# An antibody Fv against a molybdopterin synthase sulfur carrier subunit

A methionine stands on a loop at the heart of this site, offering its flexible, nonpolar side chain to both antibody chains. It belongs to the molybdopterin synthase sulfur carrier subunit from Actinomycetota. All structures here are computed, and every verdict on binding comes from a prediction of the interface, with nothing measured.

Target: MSVKVRIFYPELRRLVDSPDEVRVSGATVGECLADLAERYPGAGKLLLDARGHLLPQVYVFVNMESMYKADLARAVTAKDELIIAVLASGG

Starting Fv: VH: EVQLVESGGGLVQPGGSLRLSCATSGYSVIILSTHWMRQAPGKGLEWVAGINDRNLATSHNQRFMDRFTISVDKSTSTAYMQMNSLRAEDTAVYYCARLITDEYTDYADLKLVWGQGTLVTVSS VL: DIQMTQSPSSLSASVGDRVTITCRASQDIVIALNWYQQKPGKAPKLLIYYASTLQSGVPSRFSGSGSGTDYTLTISSLQPEDFATYYCQQFPSSPKTFGQGTKVEIK

Predicted starting complex, target first:
């Protein structure tokens, strides 16, 4: 099953085809990000450090939930959407 | 098509308790989360508590401490908020809002639906 | 707590006007911001989530933008049914605070 991804991270949007229609495979947030990184060269470096943790400036939300910044083990299904955003720096 | 109906409000004395209910009716939806908000007369909105309907994880506005407890009965699609040790400043219209999606689609189409509100008046 | 400050507190405009409402957060909320419309005597209704995503069924004259601490709701051509109070709400941090509201009155 595929999970919808909404991308608000400008550098990541430039790497993907049809950035408003992105779908990925995975049973967890972490697996979904790994699938995104596999599909789009360069995406992994924008999202994850060498140990597979989210970079400090990167946020991933599930639905409209109040968010723990880095819950990569969070289970997801096709009924969820992921939102990838980045801290603004200097507005 | 999807409707939320809050109930359980009314007049209560300071120190009293009420249990608010939020029943969902409507066709073939999956409920993802439930939130309670309140609005004092003539004032703005305040978030009270939320729950993930699937895993039952809760979050609460700490200004209310442990006085308000949220829960869900999945079998009846009803959410509850138990309100204890009520104070005059808790007088407000209480709303539930539920994040839903269509049961039969293979993608998320999220909608946040609000109920009509139930008035809680805390007064001697 | 994250404080949300809306501007203006109220405004009057004519049908067809472009209306802009701003919301400032006390810290970066990473586009995790909702906009609501509330008409007198009614429950609020979600217009926009994640700063710029319209909920299904919301007219396209509504749009949202912003990042970091500064966010904007725009009504491109004000209609009579848009007379209401508008609220922003942040949700990345608990408690999920609302702005104080902006009342839009039709001239």
């Amino acid at each position: 099953m595929s999970v919808k991804v909404r991308i608000f991270y400008p550098e990541l949007r430039r790497l993907v085809d049809s950035p408003d229609e992105v779908r990925v495979s995975g049973a967890t947030v972490g697996e979904c990000l790994a699938d995104l990184a596999e599909r789009y060269p360069g995406a992994g470096k924008l999202l994850l450090d060498a140990r597979g943790h989210l970079l400090p400036q990167v946020y991933v939300f599930v639905n409209m939930e109040s968010m723990y910044k880095a819950d990569l083990a969070r289970a997801v299904t096709a009924k969820d959407e992921l939102i990838i955003a980045v801290l603004a720096s200097g507005g | 098509e999807v409707q939320l109906v809050e109930s359980g409000g009314g007049l209560v004395q300071p120190g009293g308790s009420l249990r608010l209910s939020c029943a969902t009716s409507g066709y073939s939806v999956i409920i993802l989360s439930t939130h309670w908000m309140r609005q004092a007369p003539g004032k703005g909105l305040e978030w009270v508590a939320g729950i993930n309907d699937r895993n039952l994880a809760t979050s609460h506005n700490q200004r209310f401490m442990d006085r308000f407890t949220i829960s869900v009965d999945k079998s009846t699609s009803t959410a509850y908020m138990q309100m204890n040790s009520l104070r005059a400043e808790d007088t407000a219209v209480y709303y539930c809002a539920r994040l839903i999606t269509d049961e039969y689609t293979d993608y998320a189409d999220l909608k946040l639906v609000w109920g009509q509100g139930t008035l809680v008046t805390v007064s001697s | 707590d994250i404080q949300m400050t809306q501007s203006p507190s109220s405004l009057s405009a004519s049908v067809g006007d472009r209306v802009t409402i701003t919301c400032r957060a006390s810290q970066d909320i990473v586009i995790a911001l909702n906009w609501y419309q509330q008409k007198p005597g009614k429950a609020p209704k979600l217009l926009i989530y994640y700063a710029s995503t319209l909920q299904s069924g919301v007219p396209s004259r509504f749009s949202g933008s912003g990042s970091g601490t500064d966010y904007t709701l725009t009504i491109s051509s004000l209609q009579p049914e848009d007379f209401a109070t508008y609220y922003c709400q942040q949700f990345p941090s608990s408690p999920k605070t609302f702005g104080q509201g902006t009342k839009v009155e039709i001239k």

Numbering is sequential along each chain. The methionine is target M64, initially surrounded by heavy L99 and light L46, Y49 and F91. On one side, the light chain covers a hydrophobic strand surface that includes target Y59, F61, I83 and A85. On the other, the CDR-H3 backbone holds target K79 in a polar loop. Each candidate is built on the best design so far, the incumbent, and compared with it.

## Heavy E103Q and heavy Y104D

Predicted affinity with heavy E103Q and Y104D is essentially unaltered, so the incumbent stays. Heavy 103 hydrogen-bonds to target K79 through its backbone, which glutamine does as well as glutamate. Heavy 104 only grazes that lysine as either residue. Light L46 leaves target M64 at no evident cost.

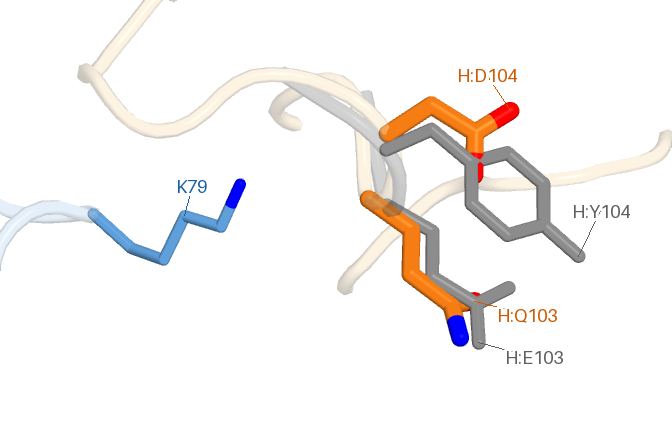
Heavy E103Q and Y104D by target K79, with old side chains gray, new ones orange and target residues blue. Each close-up shows one of several predicted models, with close polar atoms joined by dashes; a bond that most other predictions lack is treated as absent in the text.

## Heavy S33N and heavy K111S

Upon heavy S33N and K111S, the complex is predicted to form more readily, and both substitutions carry forward. The serine at heavy 33 has no stable contact, whereas the longer asparagine reaches the backbone of target N63 with a hydrogen bond. Heavy L99 also settles against N63 as light Y50 releases it. Heavy 111 makes no lasting contact either way, so asparagine is the likelier contributor, though it is not tested alone.

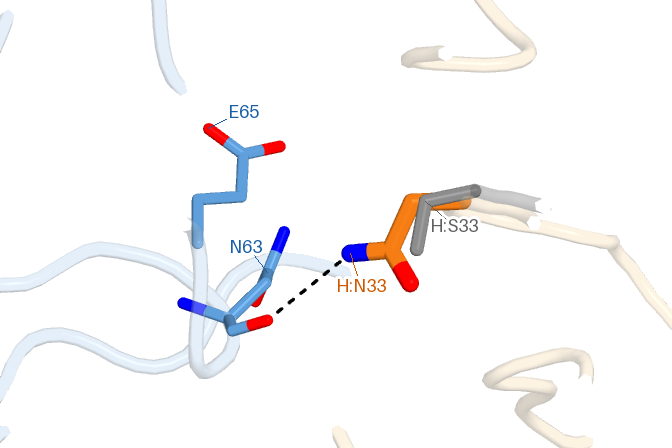
Heavy S33N near target N63 and E65.

## Heavy N52D and light V30I

The takeaway for heavy N52D with light V30I is that modelled binding deteriorates. Heavy 52 trades its hydrogen bond to target E65 for a salt bridge with target R74, plausibly because the two carboxylates repel. Light I30 keeps target Y59, F61 and A85 but exchanges V86 for L87. The new bond from heavy N33 to target N63 also disappears. Neither substitution is kept.

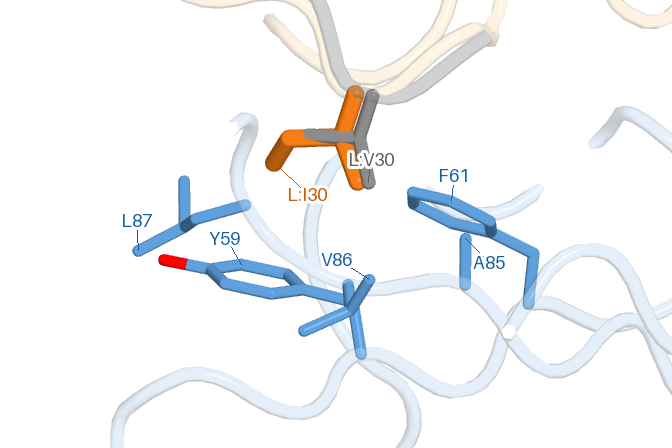
Light V30I among target Y59, F61, A85, V86 and L87.

## Light V30P and light S93K

Light V30P with S93K is probably a worse binder, by prediction, and is set aside. Proline retains target Y59 and F61 and picks up L87, but loses A85 and V86. Light 93 goes from brushing target S66 to packing against Y68. Both replacements for light V30 so far give up target V86, suggesting that valine's shape suits this surface, although each has a partner substitution.

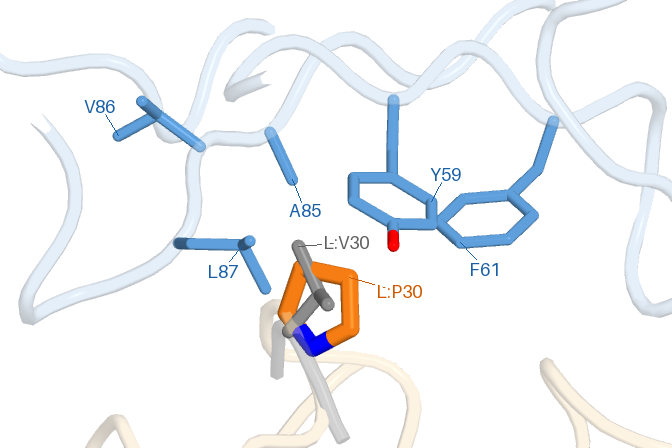
Light V30P beside target Y59, F61, A85, V86 and L87.

## Light F91G and light P92F

The light F91G and P92F variant is expected to bind far less avidly than the incumbent, and yields no reliable complex. In the incumbent, light F91 covers target M64 and bonds through its backbone to S66, while light P92 rests on target F61 and shares a backbone bond with M67. Removing a ring and a proline's restraint together may both uncover the methionine and loosen CDR-L3.

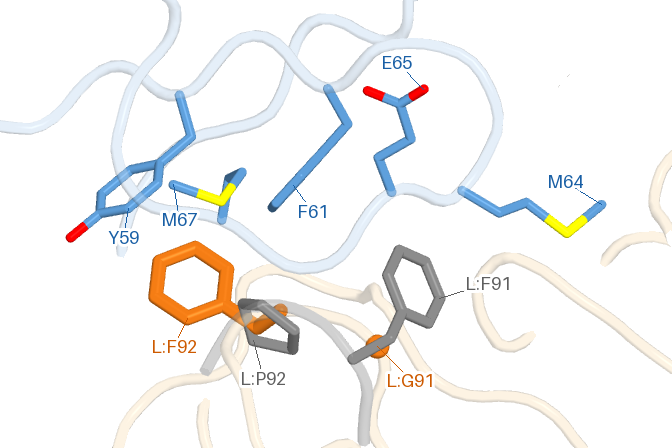
Light F91G and P92F overlaid on the earlier pose, with target Y59, F61, M64, E65 and M67.

## Heavy L32W and heavy Y104S

Predicted affinity is severely compromised by heavy L32W and Y104S, with no convincing pose. Heavy L32 lightly touches target N63 and K79, and heavy Y104 skims K79, so lost contacts explain little. Since heavy 104 has already accepted aspartate, I suspect that tryptophan is too large for the space between the two target loops.

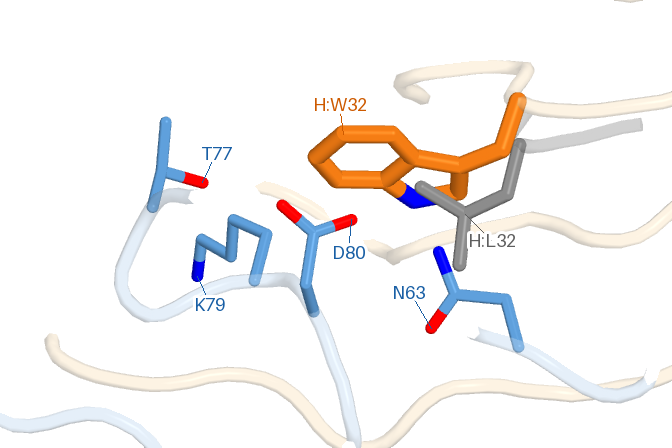
Heavy L32W overlaid on the earlier pose, near target N63, T77, K79 and D80.

## Heavy D106Y and light S93T

With heavy D106Y and light S93T, the complex is predicted to form much less readily, and the Fv cannot be placed with confidence. Heavy D106 only brushes target S2 and A78, as light S93 does target S66. These marginal contacts do not explain so large a loss; a change in loop conformation might.

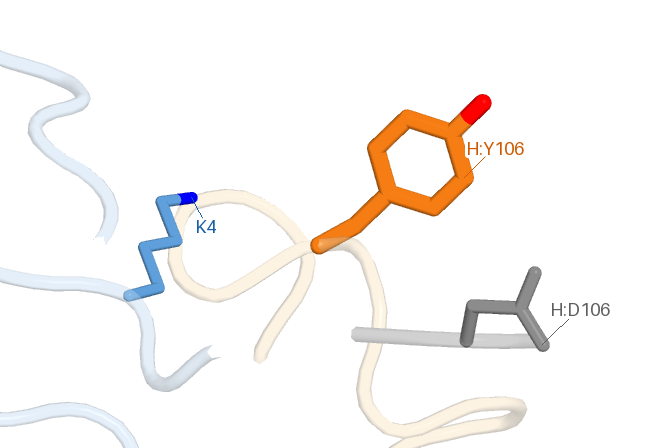
Heavy D106Y overlaid on the earlier pose, near target K4.

## Light P92L and light K96R

For light P92L and K96R, the upshot is that predicted binding improves, and this candidate becomes the incumbent. Leucine extends the packing at light 92 from target F61 to Y59 as well, and its backbone bonds to target S66 in place of M67. Light 96, which as lysine leans on target S66, now hydrogen-bonds to the backbone of M64. Heavy L32 also closes onto target N63. More nonpolar cover for the aromatics and a guanidinium donor for the loop both make chemical sense, and the credit belongs to the pair.

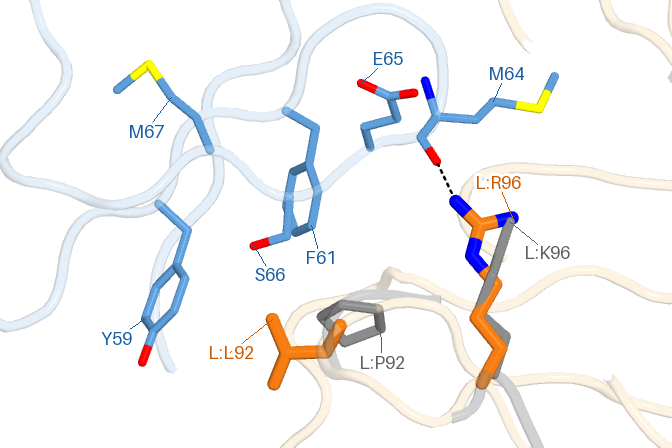
Light P92L and K96R with target Y59, F61 and M64 through M67.

## Heavy Y107Q and light D28L

Heavy Y107Q with light D28L is probably a much worse binder in the model, and the pose shifts. Light D28 packs against target L87 and hydrogen-bonds to the backbone of A88 and S89 and to the serine side chain; leucine holds none of this. Heavy Y107 has only glancing contacts with target R23, A78 and K79, and glutamine has no stable ones. The lost aspartate network looks the likelier cause.

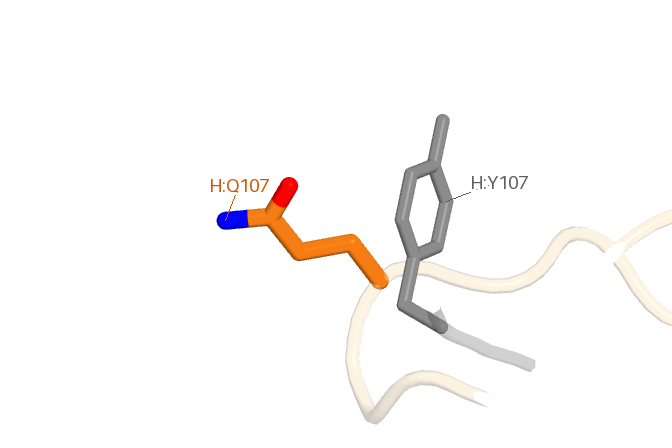
Heavy Y107Q, with the old binder overlaid on the new pose and no target residue close enough to draw.

## Heavy L110W and light Y50R

The heavy L110W and light Y50R variant is predicted to bind far less avidly than the incumbent, without a trustworthy pose. Heavy L110 lies against target E81, where an indole may not fit. Light Y50 packs against target F61, M64 and I83 and bonds to the M64 backbone, so arginine would bring charge into a largely hydrophobic patch. Either could be responsible.

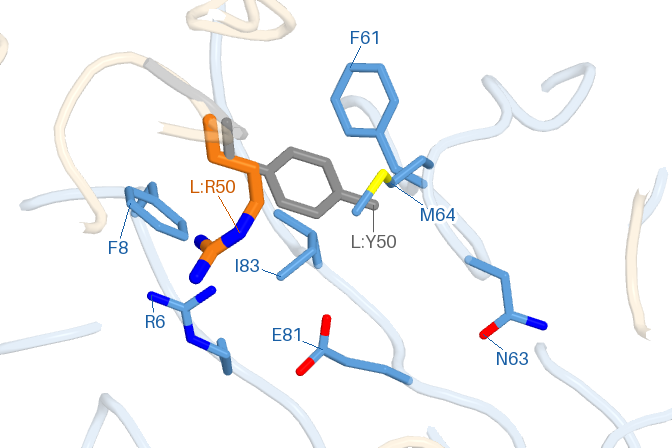
Light Y50R overlaid on the earlier pose, with target R6, F61, M64 and I83 among its neighbors.

## Heavy D106W and light Y49N

Computed affinity falls sharply with heavy D106W and light Y49N, and no dependable complex emerges. Light Y49 is a framework residue that packs against target M64, and asparagine would offer much less nonpolar surface. Heavy D106 merely skirts target R23, A78 and K79, yet this is another large loss with an aromatic in its place. The two effects cannot be separated.

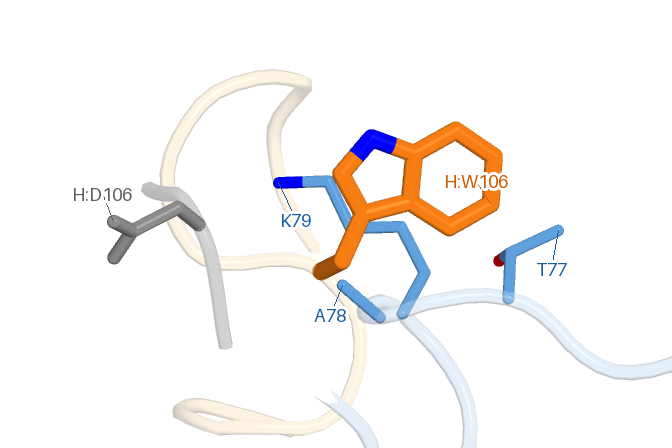
Heavy D106W overlaid on the earlier pose, near target T77, A78 and K79.

## Heavy I30T and heavy R54Y

Upon heavy I30T and R54Y, the complex is expected to form about as readily, leaving the incumbent in place. Packing of heavy 30 on target K79 dwindles to a touch. Heavy 54 gives up a hydrogen bond to target T77 and a salt bridge with D80, and the tyrosine just grazes A75. These contacts look dispensable, perhaps because water competes well for them.

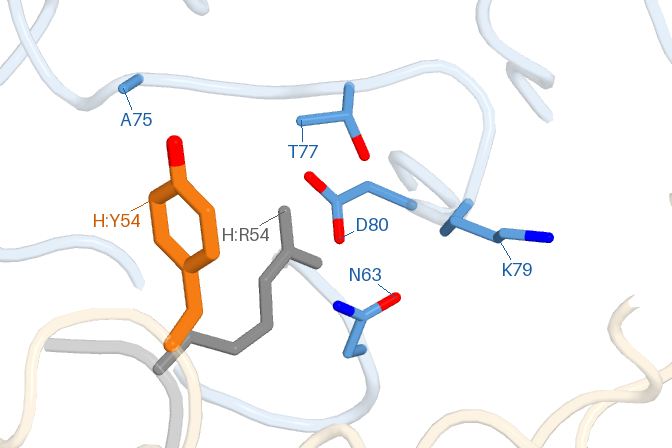
Heavy R54Y near target N63, A75, T77, K79 and D80.

## Heavy L32W and light V30H

The message from heavy L32W with light V30H is that predicted binding deteriorates badly, with no credible pose. Heavy L32 now packs against target N63, and a second loss with tryptophan strengthens the case for crowding. However, light V30 spans target Y59, F61, A85, V86 and L87, a surface that a polar imidazole may also suit poorly.

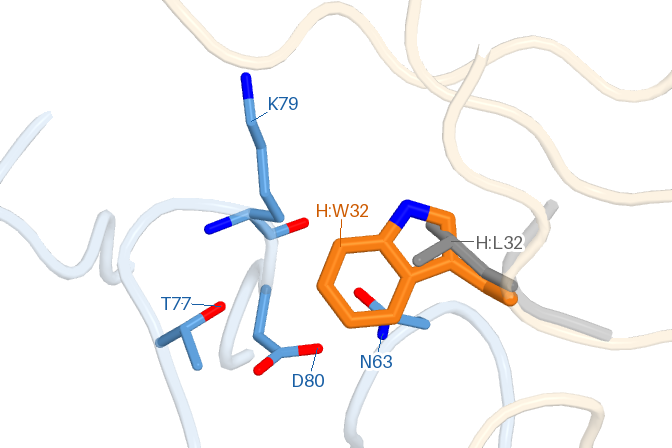
Heavy L32W overlaid on the earlier pose, beside target N63, T77, K79 and D80.

## Heavy Y107D and light Y50H

Heavy Y107D with light Y50H is probably a neutral change in predicted binding, and is not adopted. Aspartate turns the glancing contacts of heavy 107 into a salt bridge with target R23. Light H50 keeps target I83, loses packing on F61 and M64, and moves its hydrogen bond from the M64 backbone to that of N63. Gain and loss may cancel. Tyrosine is evidently not required at heavy 107, which further implicates light D28L in the earlier pose shift.

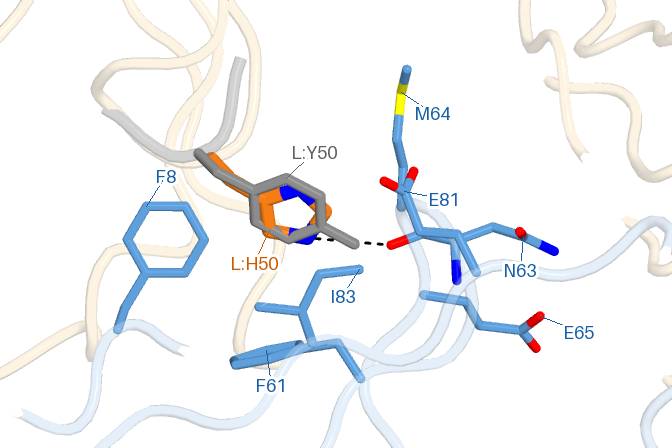
Light Y50H with target F61, N63, M64 and I83 among its neighbors.

## Heavy D106V and heavy Y107F

The heavy D106V and Y107F variant is expected to bind much less avidly than the incumbent, and finds no secure pose. Both original residues barely reach target R23, A78 and K79, so contacts offer no explanation. Phenylalanine is a milder change at heavy 107 than the tolerated aspartate, which points to valine, possibly through the shape of CDR-H3.

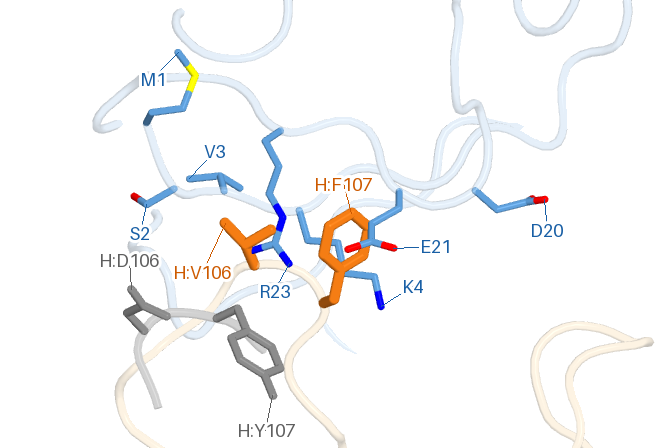
Heavy D106V and Y107F overlaid on the earlier pose, near target M1 through K4, D20, E21 and R23.

## Heavy N33P and light L92P

Predicted affinity is heavily compromised by heavy N33P and light L92P, and the pose is no longer reliable. Heavy N33 bonds to target E65 and the N63 backbone, which proline has no donor to do. Light L92 covers target Y59 and F61 and bonds to S66. Earlier designs dock with proline at light 92, so the heavy substitution is the stronger suspect.

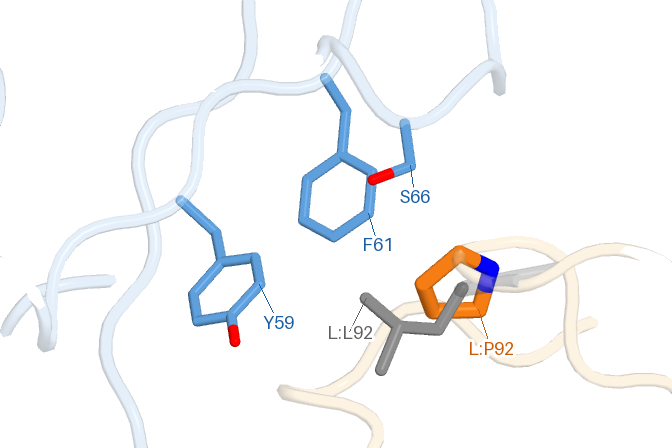
Light L92P overlaid on the earlier pose, with target Y59, F61 and S66.

## Heavy I30H and heavy T101R

With heavy I30H and T101R, the modelled complex forms about as readily, and the incumbent stands. Heavy 30 loses its packing on target K79. Heavy R101 keeps the threonine's packing on that lysine, adding a bond to its backbone and a salt bridge with target D80. Meanwhile, backbone bonds from heavy D102 and T105 to target K79, and from heavy A108 to target A78, vanish. One grip seems to replace another.

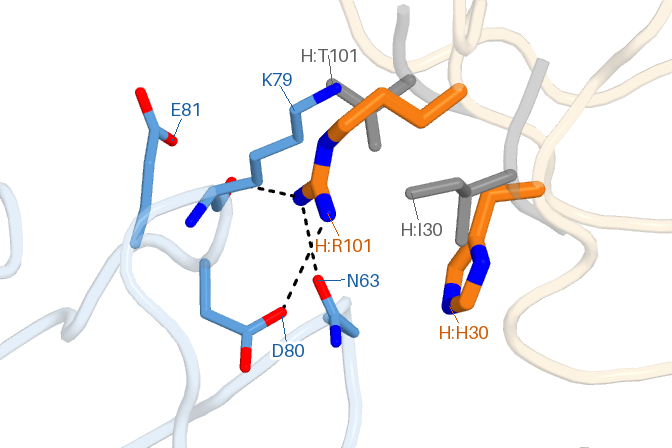
Heavy T101R and I30H near target N63, K79, D80 and E81.

## Heavy D106N and heavy A108Y

The takeaway for heavy D106N and A108Y is that predicted binding holds steady, so neither is kept. Heavy Y108 packs against target R23, A78 and K79, giving up alanine's backbone bond with A78 and its packing on D80 and E81. Heavy N106 loses even the aspartate's faint contacts. Its tolerance suggests that small size and polarity matter more than charge here.

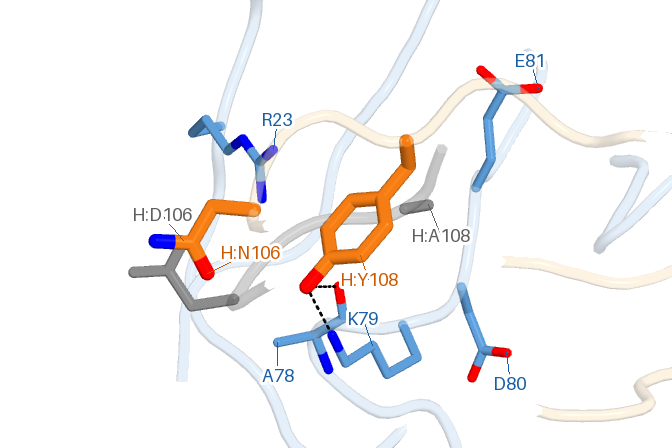
Heavy A108Y and D106N near target R23, A78, K79, D80 and E81.

## What the target wants

The best design carries heavy S33N and K111S with light P92L and K96R. It is predicted to bind far better than the starting Fv, with a confidently modelled interface.

Final Fv: VH: EVQLVESGGGLVQPGGSLRLSCATSGYSVIILNTHWMRQAPGKGLEWVAGINDRNLATSHNQRFMDRFTISVDKSTSTAYMQMNSLRAEDTAVYYCARLITDEYTDYADLSLVWGQGTLVTVSS VL: DIQMTQSPSSLSASVGDRVTITCRASQDIVIALNWYQQKPGKAPKLLIYYASTLQSGVPSRFSGSGSGTDYTLTISSLQPEDFATYYCQQFLSSPRTFGQGTKVEIK

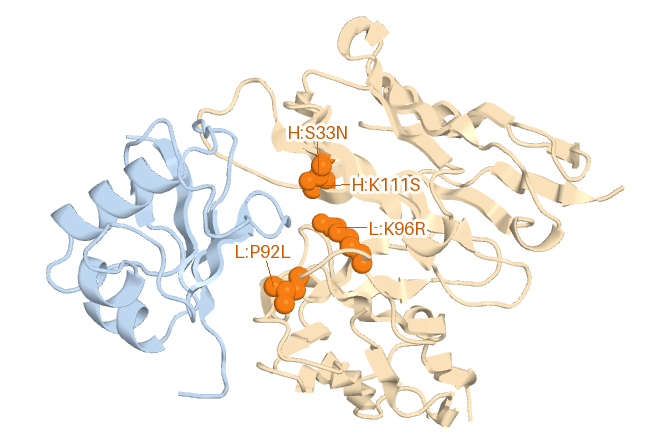
The final complex, target pale blue and binder pale orange, with side chains that differ from the start as orange spheres.

The predictions favor nonpolar cover for target Y59, F61 and M64: valine at light 30, leucine at light 92, and aromatics at light 49, 50 and 91. They also favor hydrogen-bond donors for the loop around that methionine, with heavy N33 and light R96 reaching its backbone and heavy N52 meeting target E65. At the edge, light D28 appears to anchor target A88 and S89.

Around target K79, CDR-H3 works largely through its backbone. Heavy 30, 54, 101, 103, 104, 107 and 108 each accept a substitution without predicted gain, even when it adds a salt bridge. Heavy 106 seems to need a small polar residue despite scarcely touching the target.

The predictions argue against tryptophan at heavy 32 or 110, proline at heavy 33, an acid at heavy 52, arginine at light 50, and removing the rings at light 49 or 91. All substitutions come in pairs, so each of these preferences for a single position remains an inference.